Biochemist: What surface does this nanobody cover on its target, the DUF6438 domain-containing protein from Elizabethkingia? Here are the sequences.

Target: MDKISISKNPCFGFCPTYTIDILKNGKIYLNAKDHVKNNLKGNYTSELTAEGKKTLASLNLTGLKEKYGERNISDLPSTDVEISFTGGTVQKTNDYGNHGTKELEKLYAFIDSLIENQKWEKVND

Starting nanobody: QVQLVESGGGLVQAGGSLRLSCAASGSTFSKENMGWYRQAPGKQRELVAAINDEGNTKYADSVKGRFTLSRDNAKNTVYLQMNSLKPEDTAVYYCNVLDRAAYWGQGTQVTVSS

The predicted pose of the binder on its target:
Amino acid sequence: MDKISISKNPCFGFCPTYTIDILKNGKIYLNAKDHVKNNLKGNYTSELTAEGKKTLASLNLTGLKEKYGERNISDLPSTDVEISFTGGTVQKTNDYGNHGTKELEKLYAFIDSLIENQKWEKVND
Amino acid sequence: QVQLVESGGGLVQAGGSLRLSCAASGSTFSKENMGWYRQAPGKQRELVAAINDEGNTKYADSVKGRFTLSRDNAKNTVYLQMNSLKPEDTAVYYCNVLDRAAYWGQGTQVTVSS
Repeated sequence: MDKISISKNPCFGFCPTYTIDILKNGKIYLNAKDHVKNNLKGNYTSELTAEGKKTLASLNLTGLKEKYGERNISDLPSTDVEISFTGGTVQKTNDYGNHGTKELEKLYAFIDSLIENQKWEKVND
Repeated sequence: QVQLVESGGGLVQAGGSLRLSCAASGSTFSKENMGWYRQAPGKQRELVAAINDEGNTKYADSVKGRFTLSRDNAKNTVYLQMNSLKPEDTAVYYCNVLDRAAYWGQGTQVTVSS
């Protein structure tokens, strides 16, 4: 696994909107657009802790469907998950309502914790 | 996991008022963005009102000016004050957490008779 990219999509309400990339080497890139906690806005970088690497490694994110969720409900939060595997295979999932699988829910909780607790360094220019 | 309990529905005449409550548990409620949805028979469940952690609100056009959403963080509760009710407001009303998915509660039935 070379990269996980997670995008939180905009909604009518106050859904946080951002993309976070986590690389194989533990480097994290965040593009925070709107409604992101701790007033994060713009581009940031961070590094996974040893605990964070362990948590991510414990998740089984193989075999995800391309789409989850009840599409007959309007304006739910949604997440796009893209996993790039060694060898060039890419797995793309849209989770409308954020209840796709239990492993996805654990991933979202982990990402929420990263947003709240990582030491973010602003990246510019 | 957040658990949500809706209450306050009932039968009311057109032009009447109801106040719905949504009690939340198992979360840091004061940091959550909350929303009210409704689903009329045979219709899609739709978002009608949203409130953020700072108390700012947004409303669907169909309810703007008639519905008021507020929050009481000490009680982990959001309230939907529904005034000038119309028969087309008849629906089951559900609350949910906007920035983090929660499982749906049972909802509360609102019936507006003409």

Structural biologist: Mostly loops. The nanobody's CDR1 and CDR2 surround target Phe14, its framework lies along target Asn72 to Leu76, and CDR3 reaches target Lys37, His99 and Glu105. Numbering is sequential along each chain, with no antibody scheme. All structures and binding effects here are computed, not measured.

Biochemist: The first mutation is Lys58Arg in CDR2. The lysine rests against target Phe12 and Phe14 and hydrogen-bonds to the Gly13 backbone.

Structural biologist: Predicted affinity is essentially unchanged, so the starting design remains the baseline. Arginine keeps those contacts and also bonds to the target's Phe12 backbone. Either long, positive side chain seems to suit this loop.

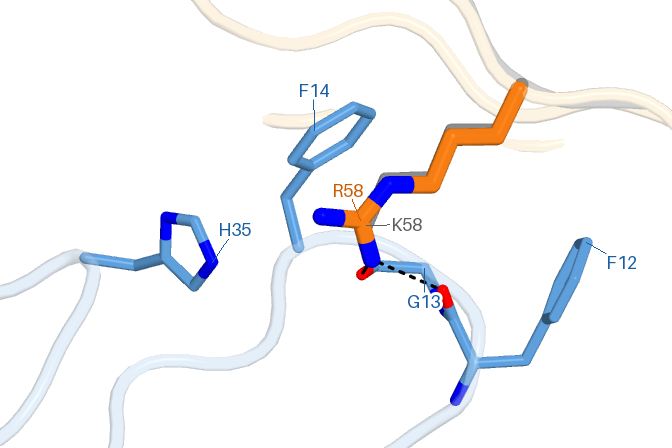
Lys58Arg near target Phe12, Gly13 and Phe14, with the old side chain gray, the new one orange and target residues blue. Only one of the repeated predictions is pictured each time, with dashes for its possible hydrogen bonds; the description keeps to bonds found in a majority of the models.

Biochemist: What about Glu32Leu with Asn52Ser? Glu32 in CDR1 has no stable partner, while Asn52 in CDR2 touches target Phe14.

Structural biologist: The calculation strongly favors this variant, which becomes the baseline. Leu32 only grazes target Lys37, and Ser52 still meets Phe14. In CDR3, however, Leu98 now contacts target Phe14 and Cys15, and Arg100 reaches target Asn98. The gain may come from a better-seated CDR3, but neither mutation can be credited separately.

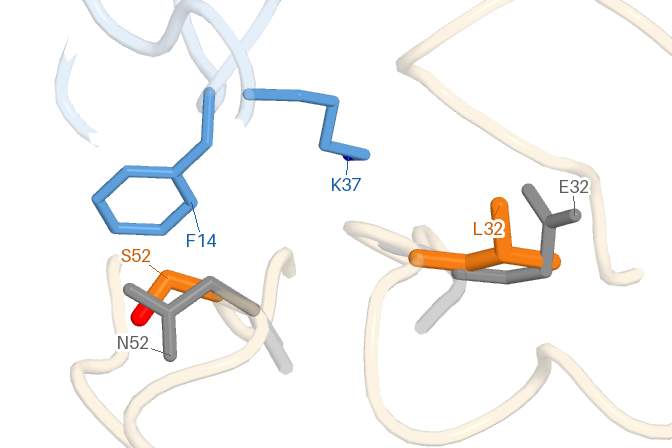
Glu32Leu and Asn52Ser with target Phe14 and Lys37.

Biochemist: And Lys31Arg in CDR1? The lysine forms a salt bridge with target Glu116, and its backbone bonds to target Lys37.

Structural biologist: Predicted affinity is higher, and Arg31 joins the baseline. Both interactions persist, and the nanobody's Asp99 backbone gains a hydrogen bond to target Lys8. Arginine's broad guanidinium group may engage the glutamate more comfortably.

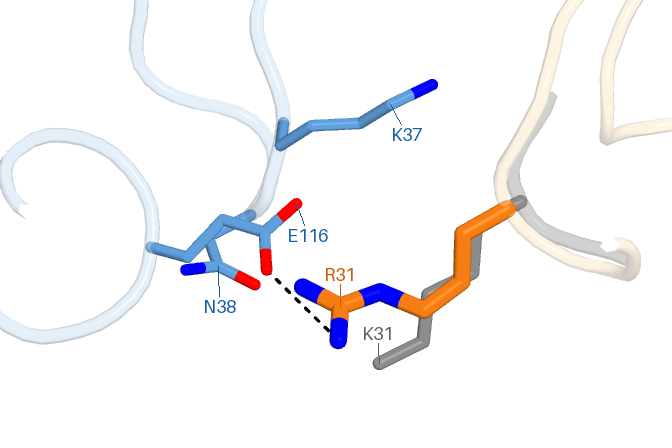
Lys31Arg with target Lys37, Asn38 and Glu116.

Biochemist: In CDR3, Ala102 bonds through its backbone to target His99. What does Ala102Gly do?

Structural biologist: It is predicted to be very damaging. That bond survives, but the nanobody loses contacts elsewhere, including Leu98 with target Phe14 and Asp99 with target Lys8. Glycine's flexibility probably unsettles the loop.

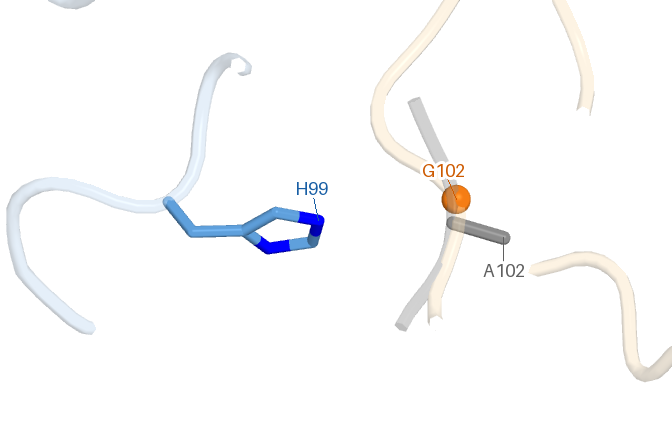
Ala102Gly beside target His99.

Biochemist: Next door is Ala101Gly. This alanine sits against target Pro77 and Gly97, with backbone bonds to Asn98 and His99.

Structural biologist: The variant is far inferior by the score. Glycine hardly engages any of those residues. Removing the methyl group likely costs both packing and the backbone shape that supports the hydrogen bonds.

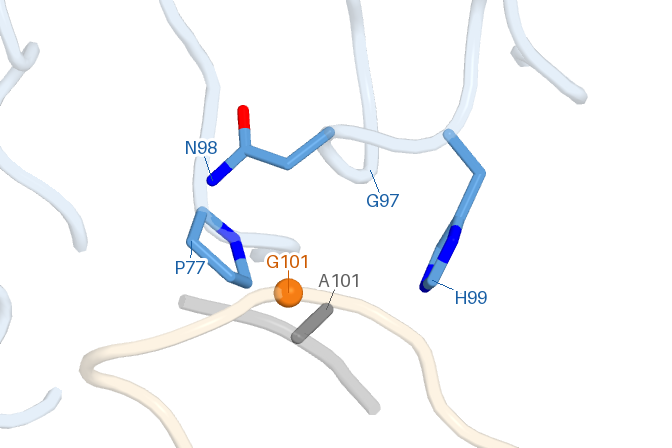
Ala101Gly among target Pro77, Gly97, Asn98 and His99.

Biochemist: How does Lys58Pro fare? In this baseline, the lysine bonds to the target backbone at Phe12 and Gly13 and lies against both phenylalanines.

Structural biologist: The calculation heavily disfavors it. No reliable binding arrangement emerges, so I can't describe new contacts. Proline cannot donate those hydrogen bonds and may also distort the nanobody's strand.

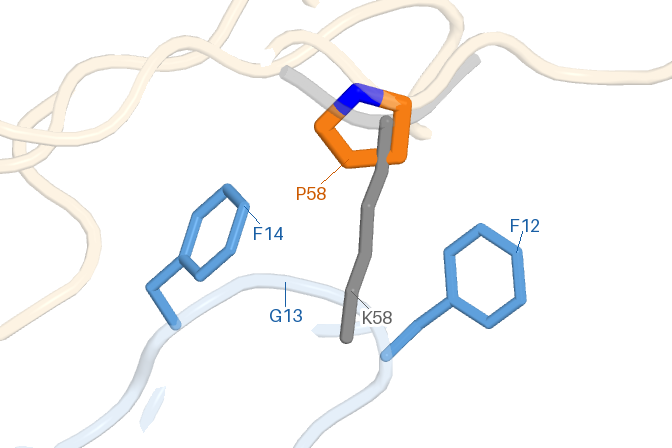
Lys58Pro with target Phe12, Gly13 and Phe14.

Biochemist: Now Arg100Tyr with Ala101Gly. Arg100 pairs with target Asp112 and touches Asn98, Tyr108 and Ala109, while Ala101 sits by target Pro77 and Gly97.

Structural biologist: Predicted affinity is much lower. Both replacements only skim the target, and the salt bridge disappears. Since Ala101Gly alone is so costly, this says little about tyrosine's share.

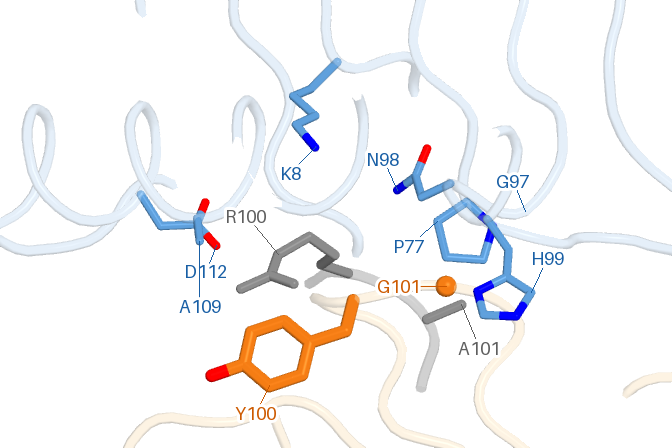
Arg100Tyr and Ala101Gly with target Pro77, Gly97, Asn98 and Asp112.

Biochemist: Suppose Arg100Tyr, at the partner of target Asp112, comes with Leu98Gln. The leucine nestles against target Gly13, Phe14 and Cys15.

Structural biologist: That pair is inferior to the baseline by the score. Gln98 trades packing against Phe14 for a bond to its backbone, and Tyr100 makes only glancing contact with Pro77 and Asp112. Lost nonpolar contact or lost charge pairing could be responsible.

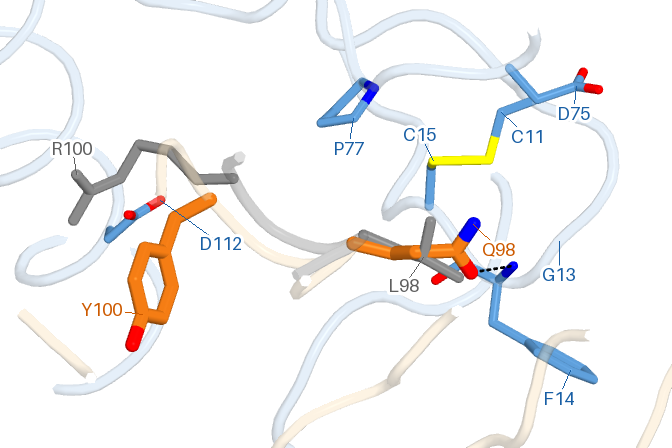
Leu98Gln and Arg100Tyr with target Gly13, Phe14, Cys15, Pro77 and Asp112.

Biochemist: Asn56 in CDR2 also touches target Phe14. What happens with Asn56Asp?

Structural biologist: It is predicted to be tolerated, with no gain, so the baseline stands. Aspartate has a similar shape and keeps the contact, and its charge seems unimportant here.

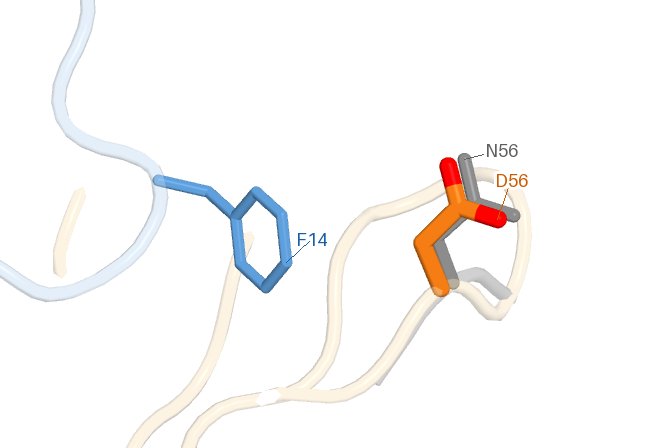
Asn56Asp beside target Phe14.

Biochemist: And Asp53Tyr, at a CDR2 residue that forms a salt bridge with target Lys37?

Structural biologist: The calculation has no real preference, and Asp53 stays. Tyrosine lies against the lysine instead. Either that packing compensates or the salt bridge contributes little.

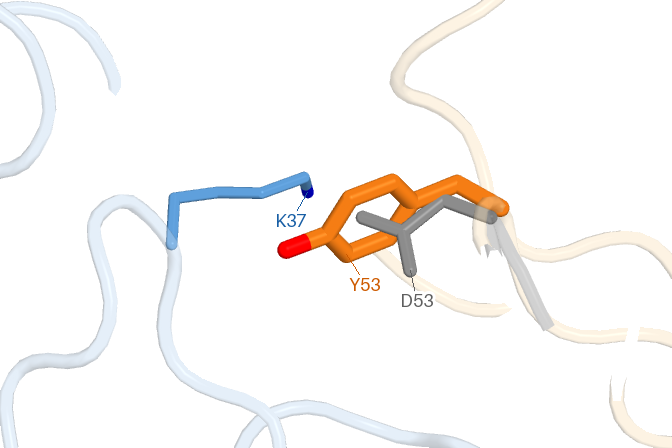
Asp53Tyr beside target Lys37.

Biochemist: What about Leu98Gln with Ala101Gly? The leucine covers target Gly13 to Cys15, and the alanine contacts target Pro77 and Gly97 to His99.

Structural biologist: Together they are predicted to be severely damaging. Gln98 again bonds to the Phe14 backbone, while Gly101 scarcely reaches Pro77 and Gly97. The glycine could account for a loss this large by itself.

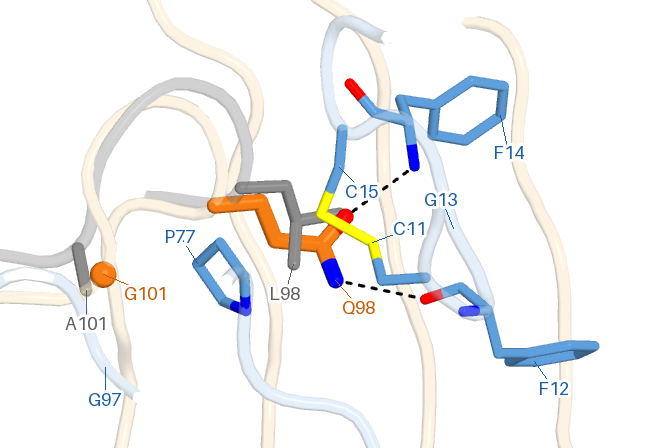
Leu98Gln and Ala101Gly with target Gly13, Phe14, Cys15, Pro77 and Gly97.

Biochemist: Then take Leu98Gln alone, changing the side chain against target Gly13, Phe14 and Cys15.

Structural biologist: Predicted affinity is lower. Glutamine bonds to the target backbone at Phe12 and Phe14 but no longer packs against Phe14. Those bonds apparently don't repay the loss of leucine's hydrophobic fit. The drop resembles that of the pair with Arg100Tyr, leaving Arg100's importance uncertain.

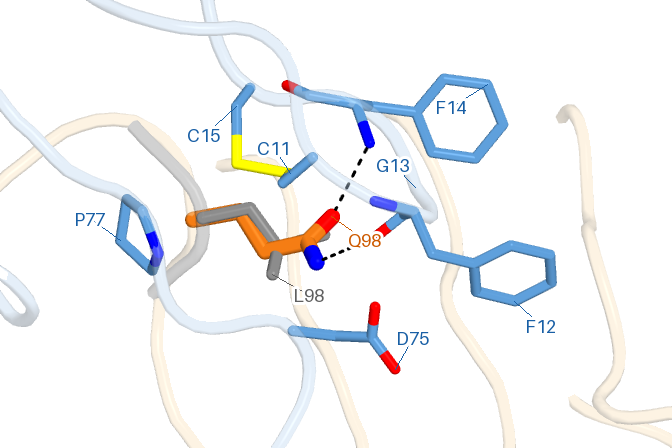
Leu98Gln with target Phe12, Gly13, Phe14 and Cys15.

Biochemist: How about Ala101Leu, where the alanine meets target Pro77 and Gly97 and bonds to Asn98 and His99?

Structural biologist: By the score it is level with the baseline, which keeps alanine. Leucine retains the packing and the His99 bond and reaches target Leu76, but loses the Asn98 bond. The site seems to need a nonpolar side chain without rewarding extra bulk.

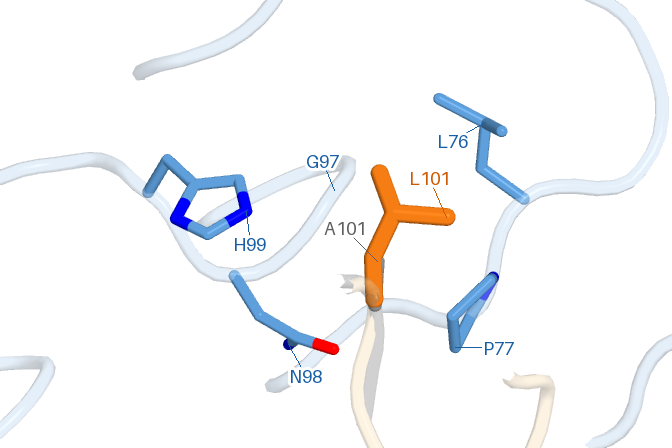
Ala101Leu with target Leu76, Pro77, Gly97, Asn98 and His99.

Biochemist: Tyr103 in CDR3 leans on target His99 and Glu105 and hydrogen-bonds to Lys102 and Glu105. What of Tyr103Arg?

Structural biologist: It is strongly disfavored by the calculation. Arginine merely brushes His99 and Glu105, forming no salt bridge. The ring and hydroxyl probably fit in a way a flexible cation cannot, and target Lys102 may repel the charge.

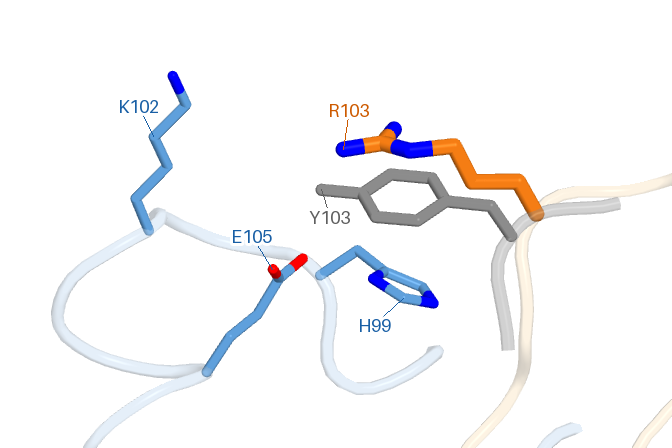
Tyr103Arg with target His99, Lys102 and Glu105.

Biochemist: Consider Ser52Asn with Tyr59Glu in CDR2. Ser52 contacts target Phe14, and Tyr59 is only just within reach of target Phe12.

Structural biologist: Predicted affinity holds steady, and neither is adopted. Asn52 still meets Phe14, and Glu59 stays peripheral. Restoring asparagine without evident cost hints that Glu32Leu drove the earlier gain, though the accompanying mutation prevents a clean test.

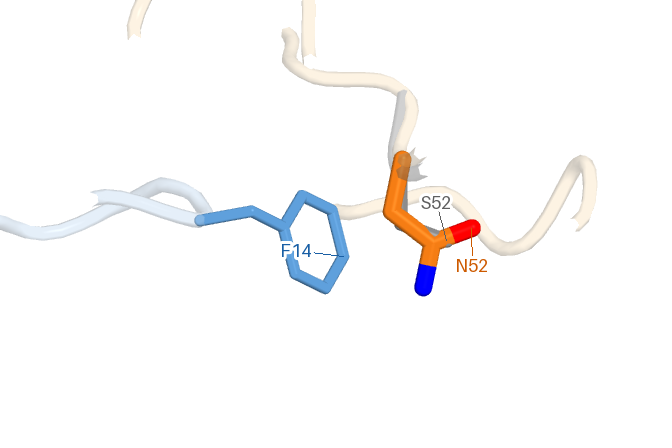
Ser52Asn beside target Phe14.

Biochemist: And Asp53Glu with Asn56Arg? Asp53 pairs with target Lys37, and Asn56 touches target Phe14.

Structural biologist: The variant is predicted to be tolerated, leaving the baseline in place. Glu53 preserves the salt bridge and Arg56 the Phe14 contact. Both positions appear permissive.

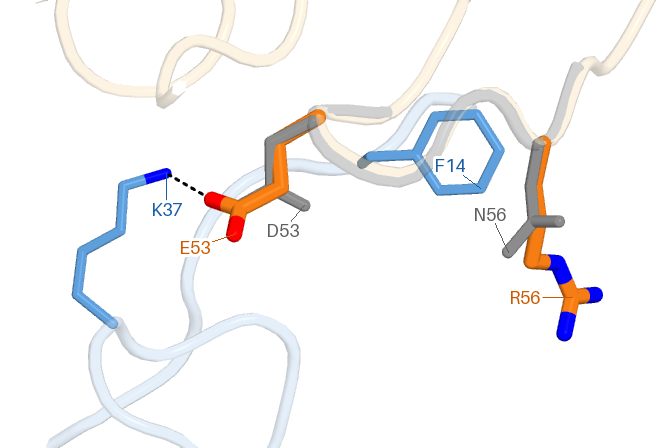
Asp53Glu and Asn56Arg with target Phe14 and Lys37.

Biochemist: What about Asp99Tyr with Arg100Asn? Asp99 pairs with target Lys37, touches Pro16 and bonds through its backbone to Lys8. Arg100 pairs with target Asp112.

Structural biologist: Predicted affinity falls sharply. The nanobody shifts on the target, with Tyr99 against Cys11, Cys15 and Pro77 and bonding to the backbone of the Phe14 loop. Asn100 has no lasting partner, and the nanobody's Arg31 and Asn33 lose polar contacts. Added bulk and lost salt bridges are plausible causes, but the mutations can't be separated.

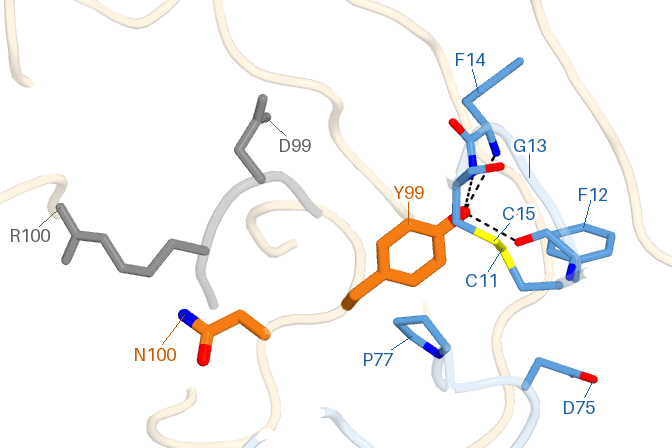
Asp99Tyr and Arg100Asn near target Cys11, Phe14, Cys15 and Pro77, with the old binder laid onto the new pose.

Biochemist: Which design comes out best overall?

Structural biologist: The baseline carrying Lys31Arg, Glu32Leu and Asn52Ser. It is far superior to the start by the score, and its interface is predicted with confidence.

Final nanobody: QVQLVESGGGLVQAGGSLRLSCAASGSTFSRLNMGWYRQAPGKQRELVAAISDEGNTKYADSVKGRFTLSRDNAKNTVYLQMNSLKPEDTAVYYCNVLDRAAYWGQGTQVTVSS

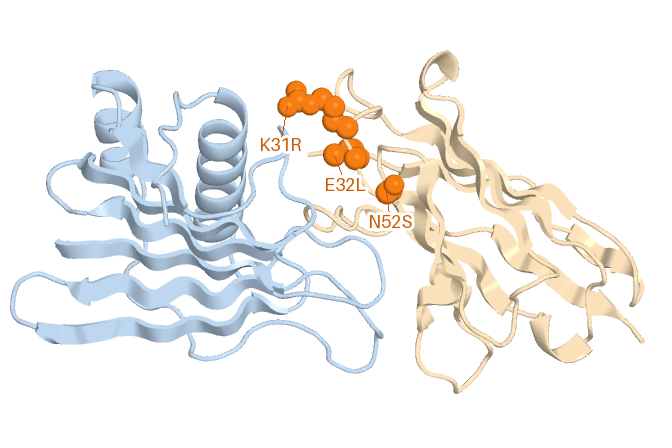
The whole final complex, with the target pale blue, the binder pale orange and side chains that differ from the start as orange spheres.

Biochemist: So what does this target want from a binder?

Structural biologist: The predictions favor enclosing the target's Phe14 loop with a hydrophobic leucine at nanobody position 98 and a long hydrogen-bond donor, lysine or arginine, at 58. In CDR1 they favor arginine at 31, facing target Glu116, and tentatively leucine at 32.

Along the target's Gly97 to Glu105 stretch, they favor alanine or leucine at nanobody position 101, alanine at 102 and tyrosine at 103. Asp99 and Arg100 complement target Lys37 and Asp112 and seem worth keeping, although neither is changed alone. Framework residues Tyr37, Gln44, Arg45, Leu47 and Trp104 cover target Asn72 to Leu76, but their preferences are untested. Nanobody positions 52, 53, 56 and 59 appear to allow variety.

The predictions argue against glycine at 101 or 102, proline at 58, arginine at 103 and glutamine at 98, even when the replacement offers new hydrogen bonds or a seemingly complementary charge.